Engineer: The target is an ABM domain-containing protein from Rhizobiaceae: MPSSKSDEQHLIVEFKTSTRNRDRVNALLQEFVGPAREEEGCLYYNLYQRSDEPNTFFILDGWANEEAAARHGESANVKRVLEPLLPLLVSPPSIIVSSRISD

The starting binder is a nanobody: EVQLVESGGGVVQPGGSLRLSCAASGFSLSDYYLYWYRQAAGIERELIASILLFDAKWYVDSVKGRFTISRDNSENTMYLQMNSLRAEDTGLYYCARGKRPRSIRYMSLHPGKYYWGQGTLVTVSS

The two are predicted to dock like this:
Amino acid sequence: MPSSKSDEQHLIVEFKTSTRNRDRVNALLQEFVGPAREEEGCLYYNLYQRSDEPNTFFILDGWANEEAAARHGESANVKRVLEPLLPLLVSPPSIIVSSRISD
Amino acid sequence: EVQLVESGGGVVQPGGSLRLSCAASGFSLSDYYLYWYRQAAGIERELIASILLFDAKWYVDSVKGRFTISRDNSENTMYLQMNSLRAEDTGLYYCARGKRPRSIRYMSLHPGKYYWGQGTLVTVSS
């Protein structure tokens, strides 16, 4: 699984929901994690709940290159989870693309 | 030249329906994430509906079940079907396109620098 710092794609994805839907959103987001970690080129894939605002979740995920990140985003599992997930969010997901600058 | 032109606004009574259109030129709607915003007087534009990855659709809670976003790629036109209209839906309605073509990398909402139409006015009053 070759990886060069300059080829890597690192994403910070924010999901906001309501207290009513929080447990369902948590469960759906968990369904991303295992399958994503098994994908070729996945460097890490981690789900977080914001400590001071528990209706906010983050996925921090890293990919060896742009092709691996694109393949993940186009995957059947992402499509399957996203469909029931979106109606439960108070805003569309927010994605930030970042570059790794530490060794 | 990228252009978005909204139409279909008008005056309607509470409980009525309107269908807004957004005609696009200079680009293909199928290549971009698509949005409807509305703006009441003196208030910031509010995102109300989006077409996202895989044609997945998102709606703000205040319009869920009442509004439907859609597109017709053969006509290069996006629509907003608005049913069960309320006085609170009064405002100027804008369609918008994301800055960059669709991909997972650009599935974020950016509050600035979208391509915007001129808007179409919807007035809901008795």

Where do they meet?

Analyst: The structures and binding effects are all predictions, so experiments could show something different. The site spans the target's helical residues from E66 to P87, a loop from L89 to P93, and strand residues including Q9 and I95.

Numbering runs sequentially along each chain, without an antibody scheme. In the binder's CDR2, L52 rests on target L86, and F54 on target E74 and K79. W58 covers target V90, S91 and P92 and hydrogen-bonds to the backbone of L89. In CDR3, R105 forms a salt bridge with target E66, M107 meets target P93 and I95, and L109 meets P92. Framework L47 also touches that proline, while framework K64 hydrogen-bonds to the backbone of target P87.

Engineer: What happens with the binder replacements Y33D, A56L and G112D?

Analyst: Computed binding goes up greatly, and this design becomes the parent sequence. In CDR2, A56 only grazes target L86, whereas leucine lies against L82, E83 and L86, plausibly filling out a largely hydrophobic patch. Positions 33 in CDR1 and 112 in CDR3 make no lasting contact before or after. The binder resettles, bringing F54 onto target L82 but losing the R105 salt bridge and some CDR3 packing. L56 is the visible candidate, though the three replacements are not separated.

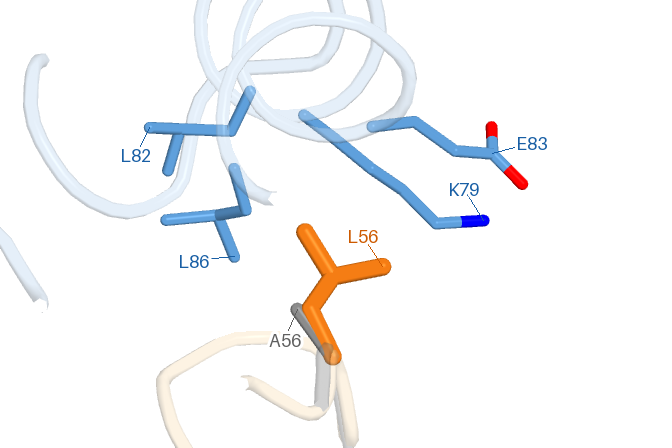
Binder A56L near target K79, L82, E83 and L86, with the old side chain gray, the new one orange and target residues blue. Throughout, dashed lines are the polar contacts of just the one model drawn; the description keeps to bonds found in a majority of the models.

Engineer: From that parent, what about F54D, L56I and R100T?

Analyst: They are expected to hurt badly, and no reliable bound arrangement emerges. In the parent, F54 lies against target E74, V78, K79 and L82, and L56 covers the neighbouring patch, while R100 in CDR3 holds no contact. Trading a large nonpolar ring for a short charged group is a likely cause, but the other replacements may contribute.

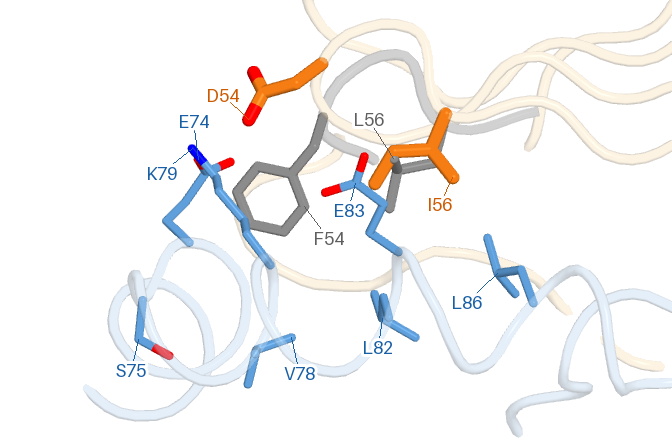
Binder F54D and L56I with target E74, V78, K79, L82, E83 and L86.

Engineer: And Y106W in CDR3?

Analyst: Computed binding is about level, so the parent stays. The tyrosine has no consistent partner, while the larger tryptophan reaches target A70, and binder R105 comes against target E66. Added contact does not necessarily bring an advantage.

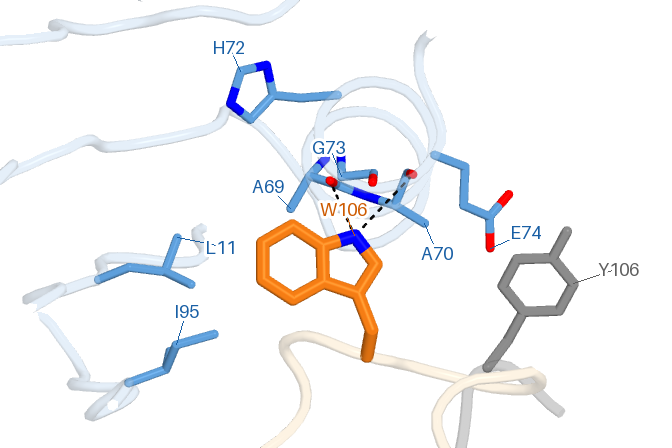
Binder Y106W near target A69, A70, G73 and I95, with the old binder overlaid on the new pose.

Engineer: What does F54Y do?

Analyst: It is expected to reduce affinity sharply. The tyrosine touches target G73 and E74, giving up the phenylalanine's contacts with V78, K79 and L82. The only chemical addition is a hydroxyl, which suggests that this spot has little room for it, or cannot compensate for burying a polar group.

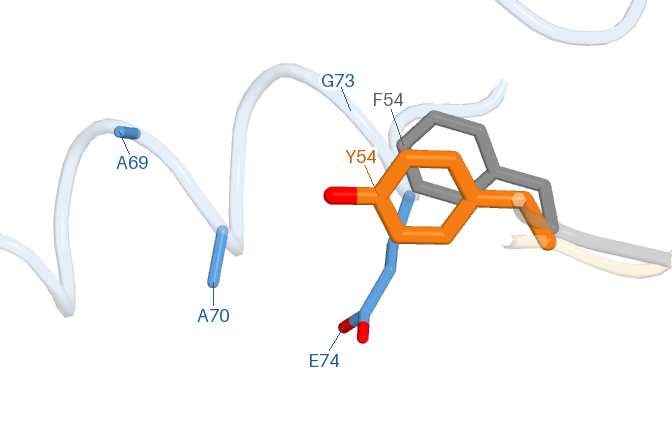
Binder F54Y with target A69, A70, G73 and E74, the old binder overlaid on the new pose.

Engineer: How about F54D with Y106N?

Analyst: That design comes out behind. D54 forms a salt bridge with target K79 but loses the ring's contacts with E74, V78 and L82. The binder moves, and its L52 leaves target P92. Position 106 has no regular partner either way. The charge pair apparently fails to make up for the lost packing.

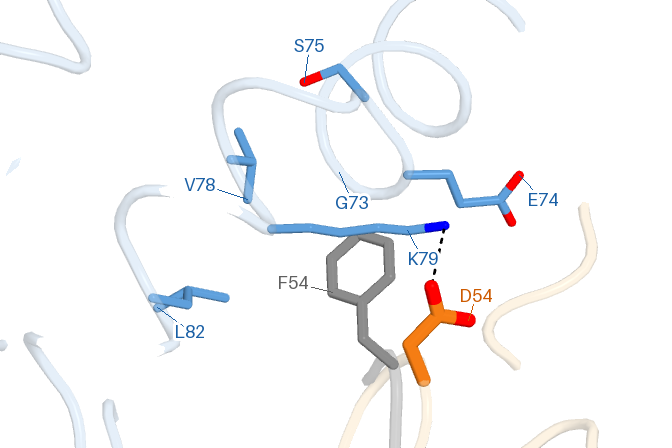
Binder F54D among target E74, V78, K79 and L82.

Engineer: What follows from S50M, L53V and R102Y?

Analyst: The prediction is roughly a tie with the parent. In CDR2, S50 only skims target P92, while methionine settles against L86 and P92, and V53 loses a faint touch on target G73. Position 102 in CDR3 stays marginal. As the binder repositions, its I104 and R105 gain contacts, but L52 leaves target P92 and F54 leaves target E74 and V78. The gains and losses may cancel.

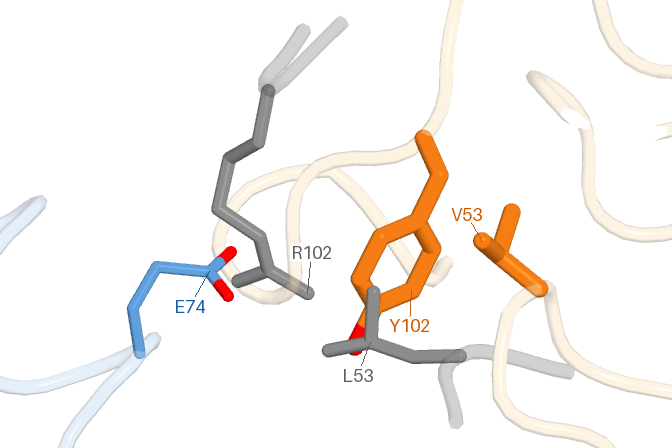
Binder R102Y and L53V with target E74, the old binder overlaid on the new pose.

Engineer: And L52I with M107Y?

Analyst: Computed binding hardly moves. I52 keeps target L86 but loses P92. Y107 lies against target I95, where the parent's methionine only brushes target E66. Binder W58 also picks up target L86 as L56 lets it go. This looks like an even exchange of nonpolar contacts.

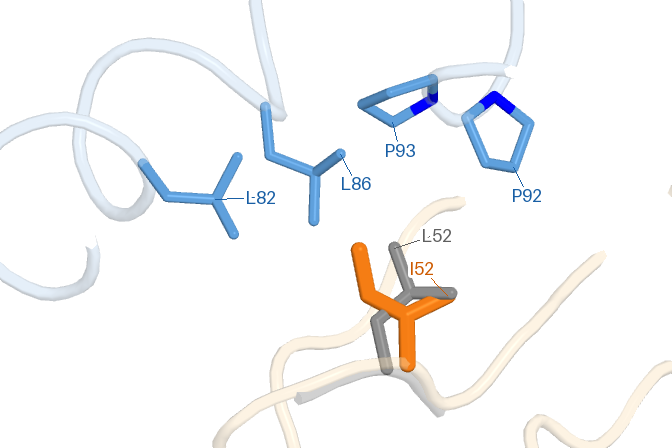
Binder L52I beside target L82, L86, P92 and P93.

Engineer: What about M107I alone?

Analyst: It is about equal by the score. Methionine's faint contact with target E66 disappears, and isoleucine finds no stable partner. In this parent, the position seems to have little to lose.

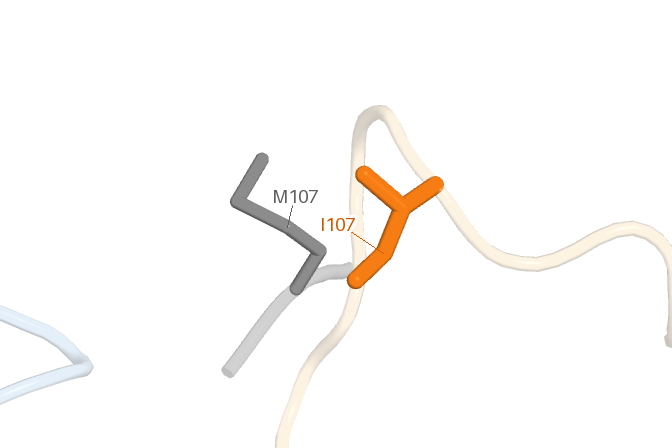
Binder M107I, with the old binder overlaid on the new pose and no target residue close enough to draw.

Engineer: How do I104D and H110D fare?

Analyst: They are expected to enhance affinity, and both join the parent sequence. Neither original CDR3 residue holds a contact, and afterwards there is only a light touch between D104 and target V97. The binder adjusts its position, however, so that M107 rests on target I95 and their backbones share a hydrogen bond. The aspartates may act indirectly, favoring a loop shape that meets the target strand, although their separate roles are unknown.

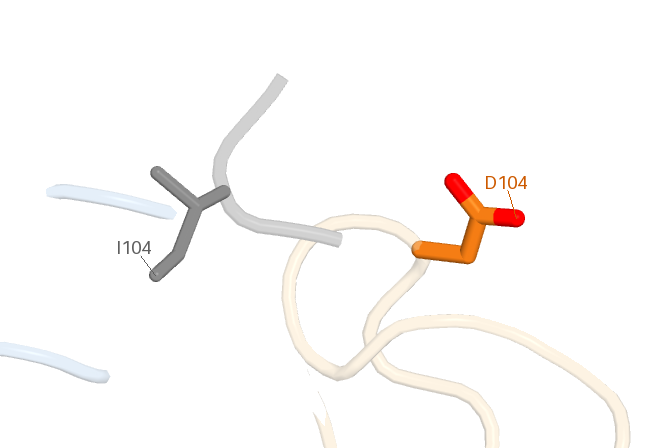
Binder I104D, with the old binder overlaid on the new pose and no target residue within drawing range.

Engineer: On this parent, what does K57T do?

Analyst: Predicted affinity is essentially unchanged. Lysine and threonine both just skim target L86. Although this CDR2 position lies between the closely engaged L56 and W58, its side chain appears to contribute little.

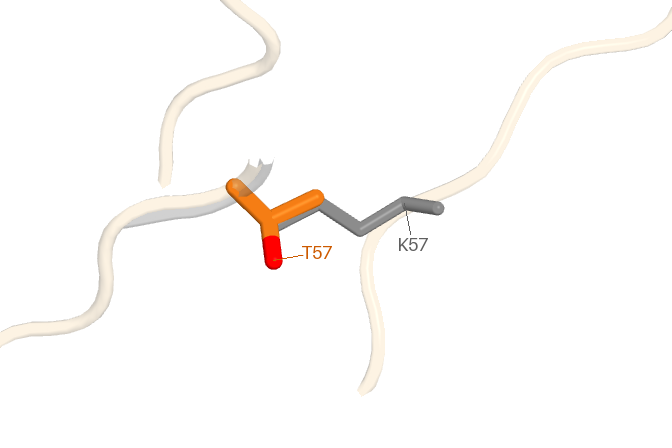
Binder K57T, with no target residue near enough to show.

Engineer: And W58A with R105Y?

Analyst: Computed binding goes down steeply, with no dependable placement of the binder. Alanine cannot reproduce the tryptophan's broad cover of target V90, S91 and P92, or offer a side-chain hydrogen bond to the L89 backbone. That loss is a plausible cause, but R105, which rests on target A69 in the parent, changes too.

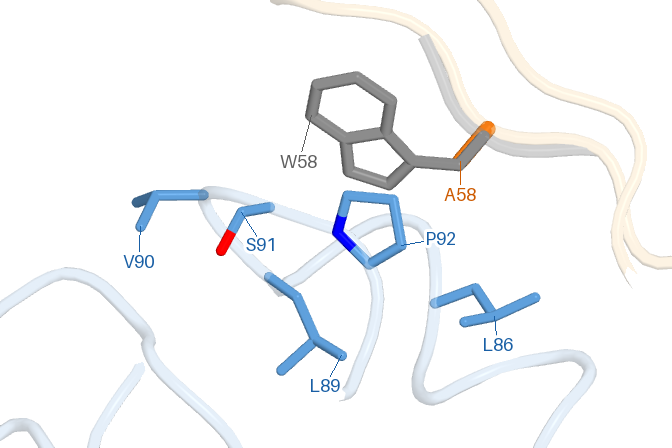
Binder W58A with target L86, L89, V90, S91 and P92, the variant overlaid on the parent's pose.

Engineer: What happens with L52P?

Analyst: It comes out about even in the prediction, and leucine is retained. Proline touches the same target residues, L86 and P92. Its compact nonpolar ring seems sufficient here, despite the constraint it puts on the backbone.

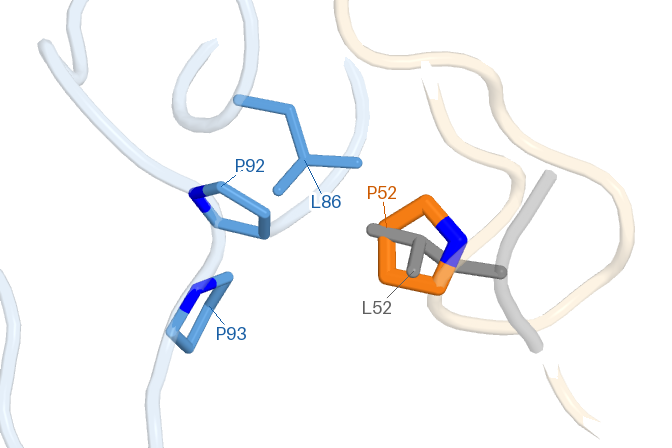
Binder L52P next to target L86, P92 and P93.

Engineer: And L52D with L53V?

Analyst: The pair is inferior by the score. D52 loses target L86 and P92, and V53 loses the contact that L53 makes with target L82 in this parent. The binder reorients, pulling F54 off target V78 and L82 and breaking M107's backbone hydrogen bond, though Y106 and M107 find other contacts. Since isoleucine and proline are tolerated at 52, a charge on this nonpolar patch is a reasonable suspect, with the shorter V53 possibly adding to the cost.

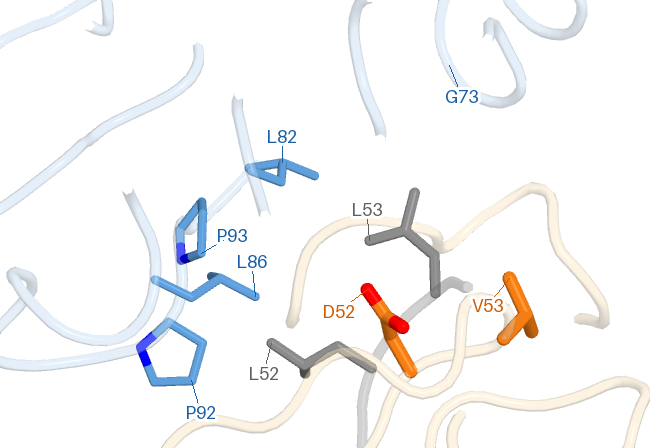
Binder L52D and L53V with target G73, L82, L86, P92 and P93.

Engineer: What does S50Y do?

Analyst: It is expected to hurt severely, and the complex has no trustworthy predicted arrangement. Serine sits just within reach of target P92. Flexible methionine is accommodated here in an earlier combination, so the trouble may be the rigid bulk of a ring crowding the interface.

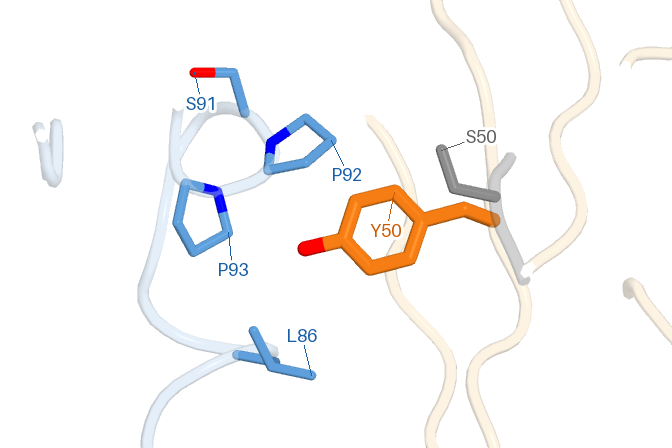
Binder S50Y near target L86, S91, P92 and P93.

Engineer: How about S50T, L52K and F54G?

Analyst: That design falls far behind in the prediction. T50 keeps a glancing contact with target P92, but K52 and G54 hold none of their predecessors' contacts. The displaced binder also loses L53 on target L82 and M107 on target I95. Binder R105 gains a salt bridge with target D61, which appears to be poor compensation for the missing hydrophobic side chains.

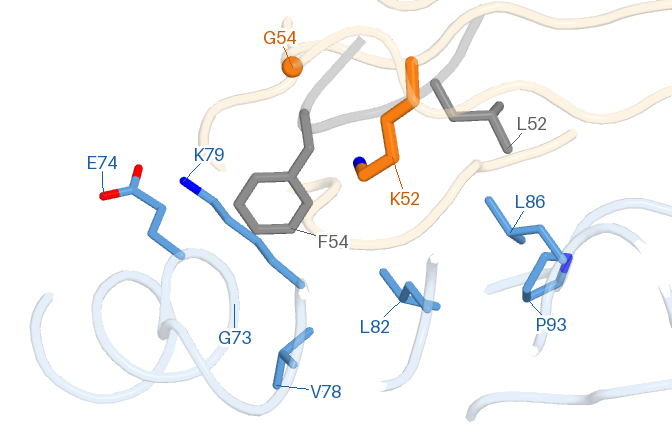
Binder F54G and L52K with target E74, V78, K79, L82 and L86.

Engineer: What about W58H and L109H?

Analyst: They are expected to reduce affinity greatly, and no convincing complex results. Both original residues lean on target P92. Histidine is smaller than tryptophan and more polar than either, so it probably covers this loop poorly. This agrees with the W58A design, though neither isolates position 58.

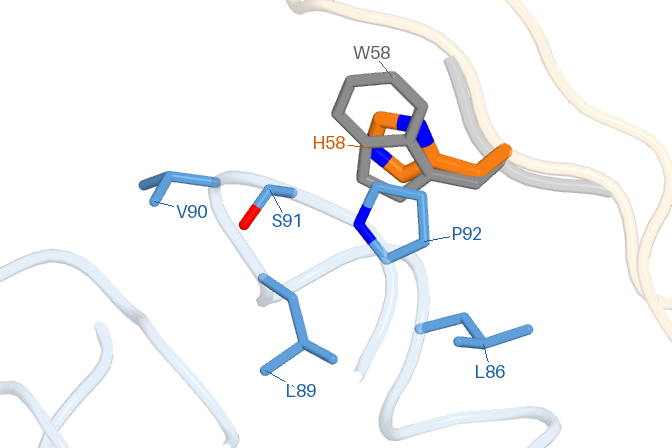
Binder W58H with target L86, L89, V90, S91 and P92, the variant overlaid on the parent's pose.

Engineer: And L53V, F54G and M107G?

Analyst: Computed binding goes down. V53 and G54 lose their hold on the target helix around L82, and G107 keeps only light touches, without the packing or backbone bond to target I95. Glycine can still form backbone bonds, so that loss may reflect added flexibility or the binder's changed position. Binder Y106 now reaches target V13, F15 and F32, which may soften the damage.

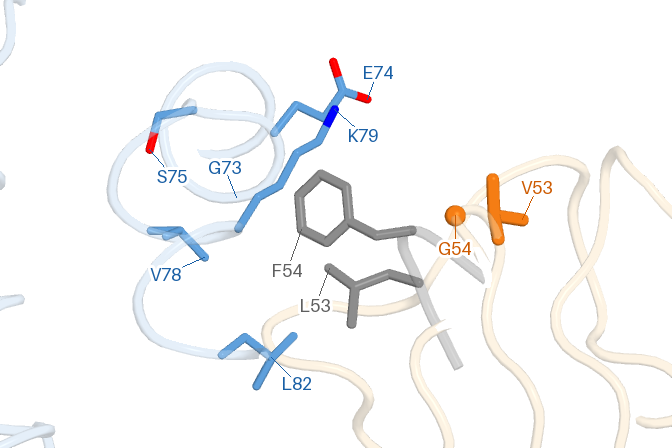
Binder F54G and L53V beside target G73, E74, V78, K79 and L82.

Engineer: What comes of R102Y, Y106T and L109P?

Analyst: Together they are expected to hurt. Position 102 stays unengaged, 106 swaps one set of faint contacts for another, and P109 loses leucine's contact with target P92. Binder R105 gains hydrogen bonds with target Q9 and E66, but M107 loses its backbone bond, and L53 and F54 leave target L82. Proline may distort CDR3, though the combination leaves that uncertain.

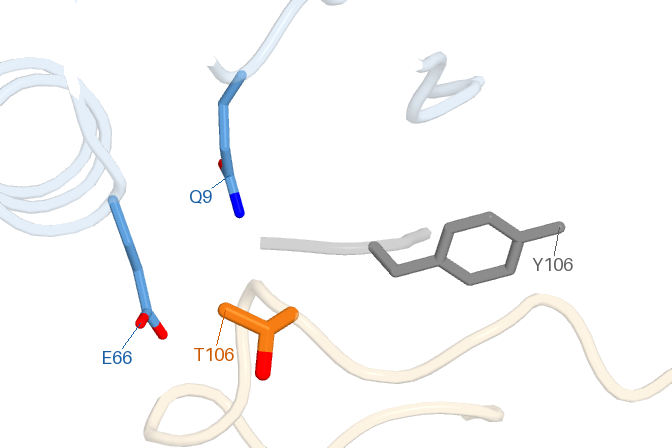
Binder Y106T with target Q9 and E66, the old binder overlaid on the new pose.

Engineer: What does K113D do?

Analyst: It comes out ahead in the prediction and becomes the parent sequence. Neither residue at this CDR3 position makes a lasting target contact, so direct packing does not explain the gain. Elsewhere, binder R105 regains its salt bridge with target E66 and rests on A70. The charge reversal may influence how the loop presents that arginine.

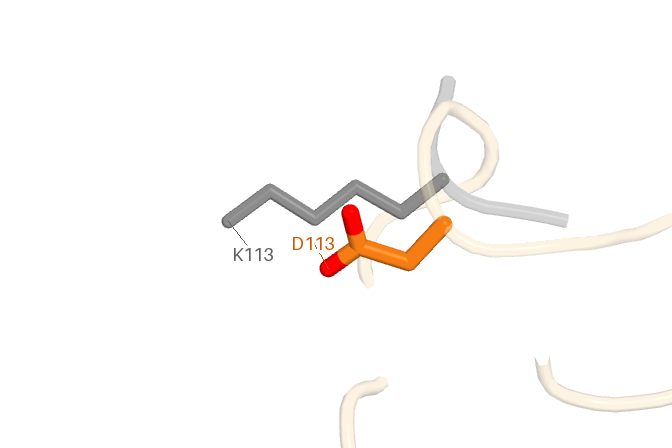
Binder K113D, with no target residue close enough to appear.

Engineer: Which design is best overall?

Analyst: The one carrying Y33D, A56L, I104D, H110D, G112D and K113D. It is far superior to the start by the score, and its interface is predicted with confidence: EVQLVESGGGVVQPGGSLRLSCAASGFSLSDYDLYWYRQAAGIERELIASILLFDLKWYVDSVKGRFTISRDNSENTMYLQMNSLRAEDTGLYYCARGKRPRSDRYMSLDPDDYYWGQGTLVTVSS

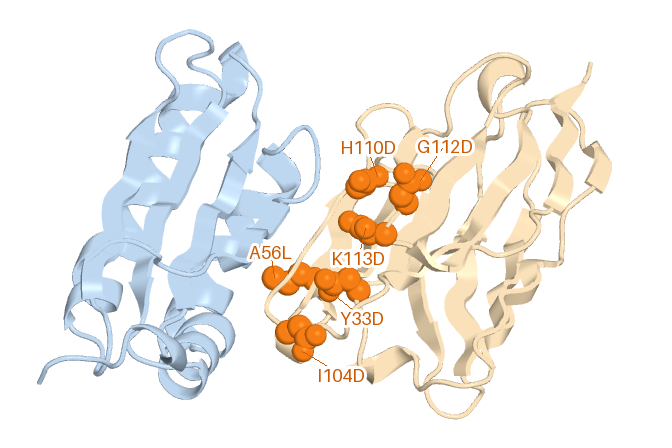
The whole final complex, with the target pale blue, the binder pale orange and side chains that differ from the start as orange spheres.

Engineer: So what does this target want from a binder?

Analyst: The predictions favor a hydrophobic CDR2 face. That means phenylalanine at 54 against target E74, V78, K79 and L82, leucines at 53 and 56 around target L82, and a nonpolar residue at 52 across target L86 and P92. They also favor keeping W58 on the target's L89 to P92 loop, with binder L47 and L109 against that proline.

In CDR3, the best design pairs the M107 backbone with target I95 and the R105 charge with target E66. Every improving design adds aspartate at positions with little or no direct contact, although only K113D is isolated.

The predictions argue against tyrosine at 50 or 54. With less certainty, because the replacements come in combinations, they also disfavor charge at 52 or 54, glycine at 54, smaller residues at 58 and proline at 109. In these designs, a new salt bridge does not make up for lost hydrophobic packing in CDR2.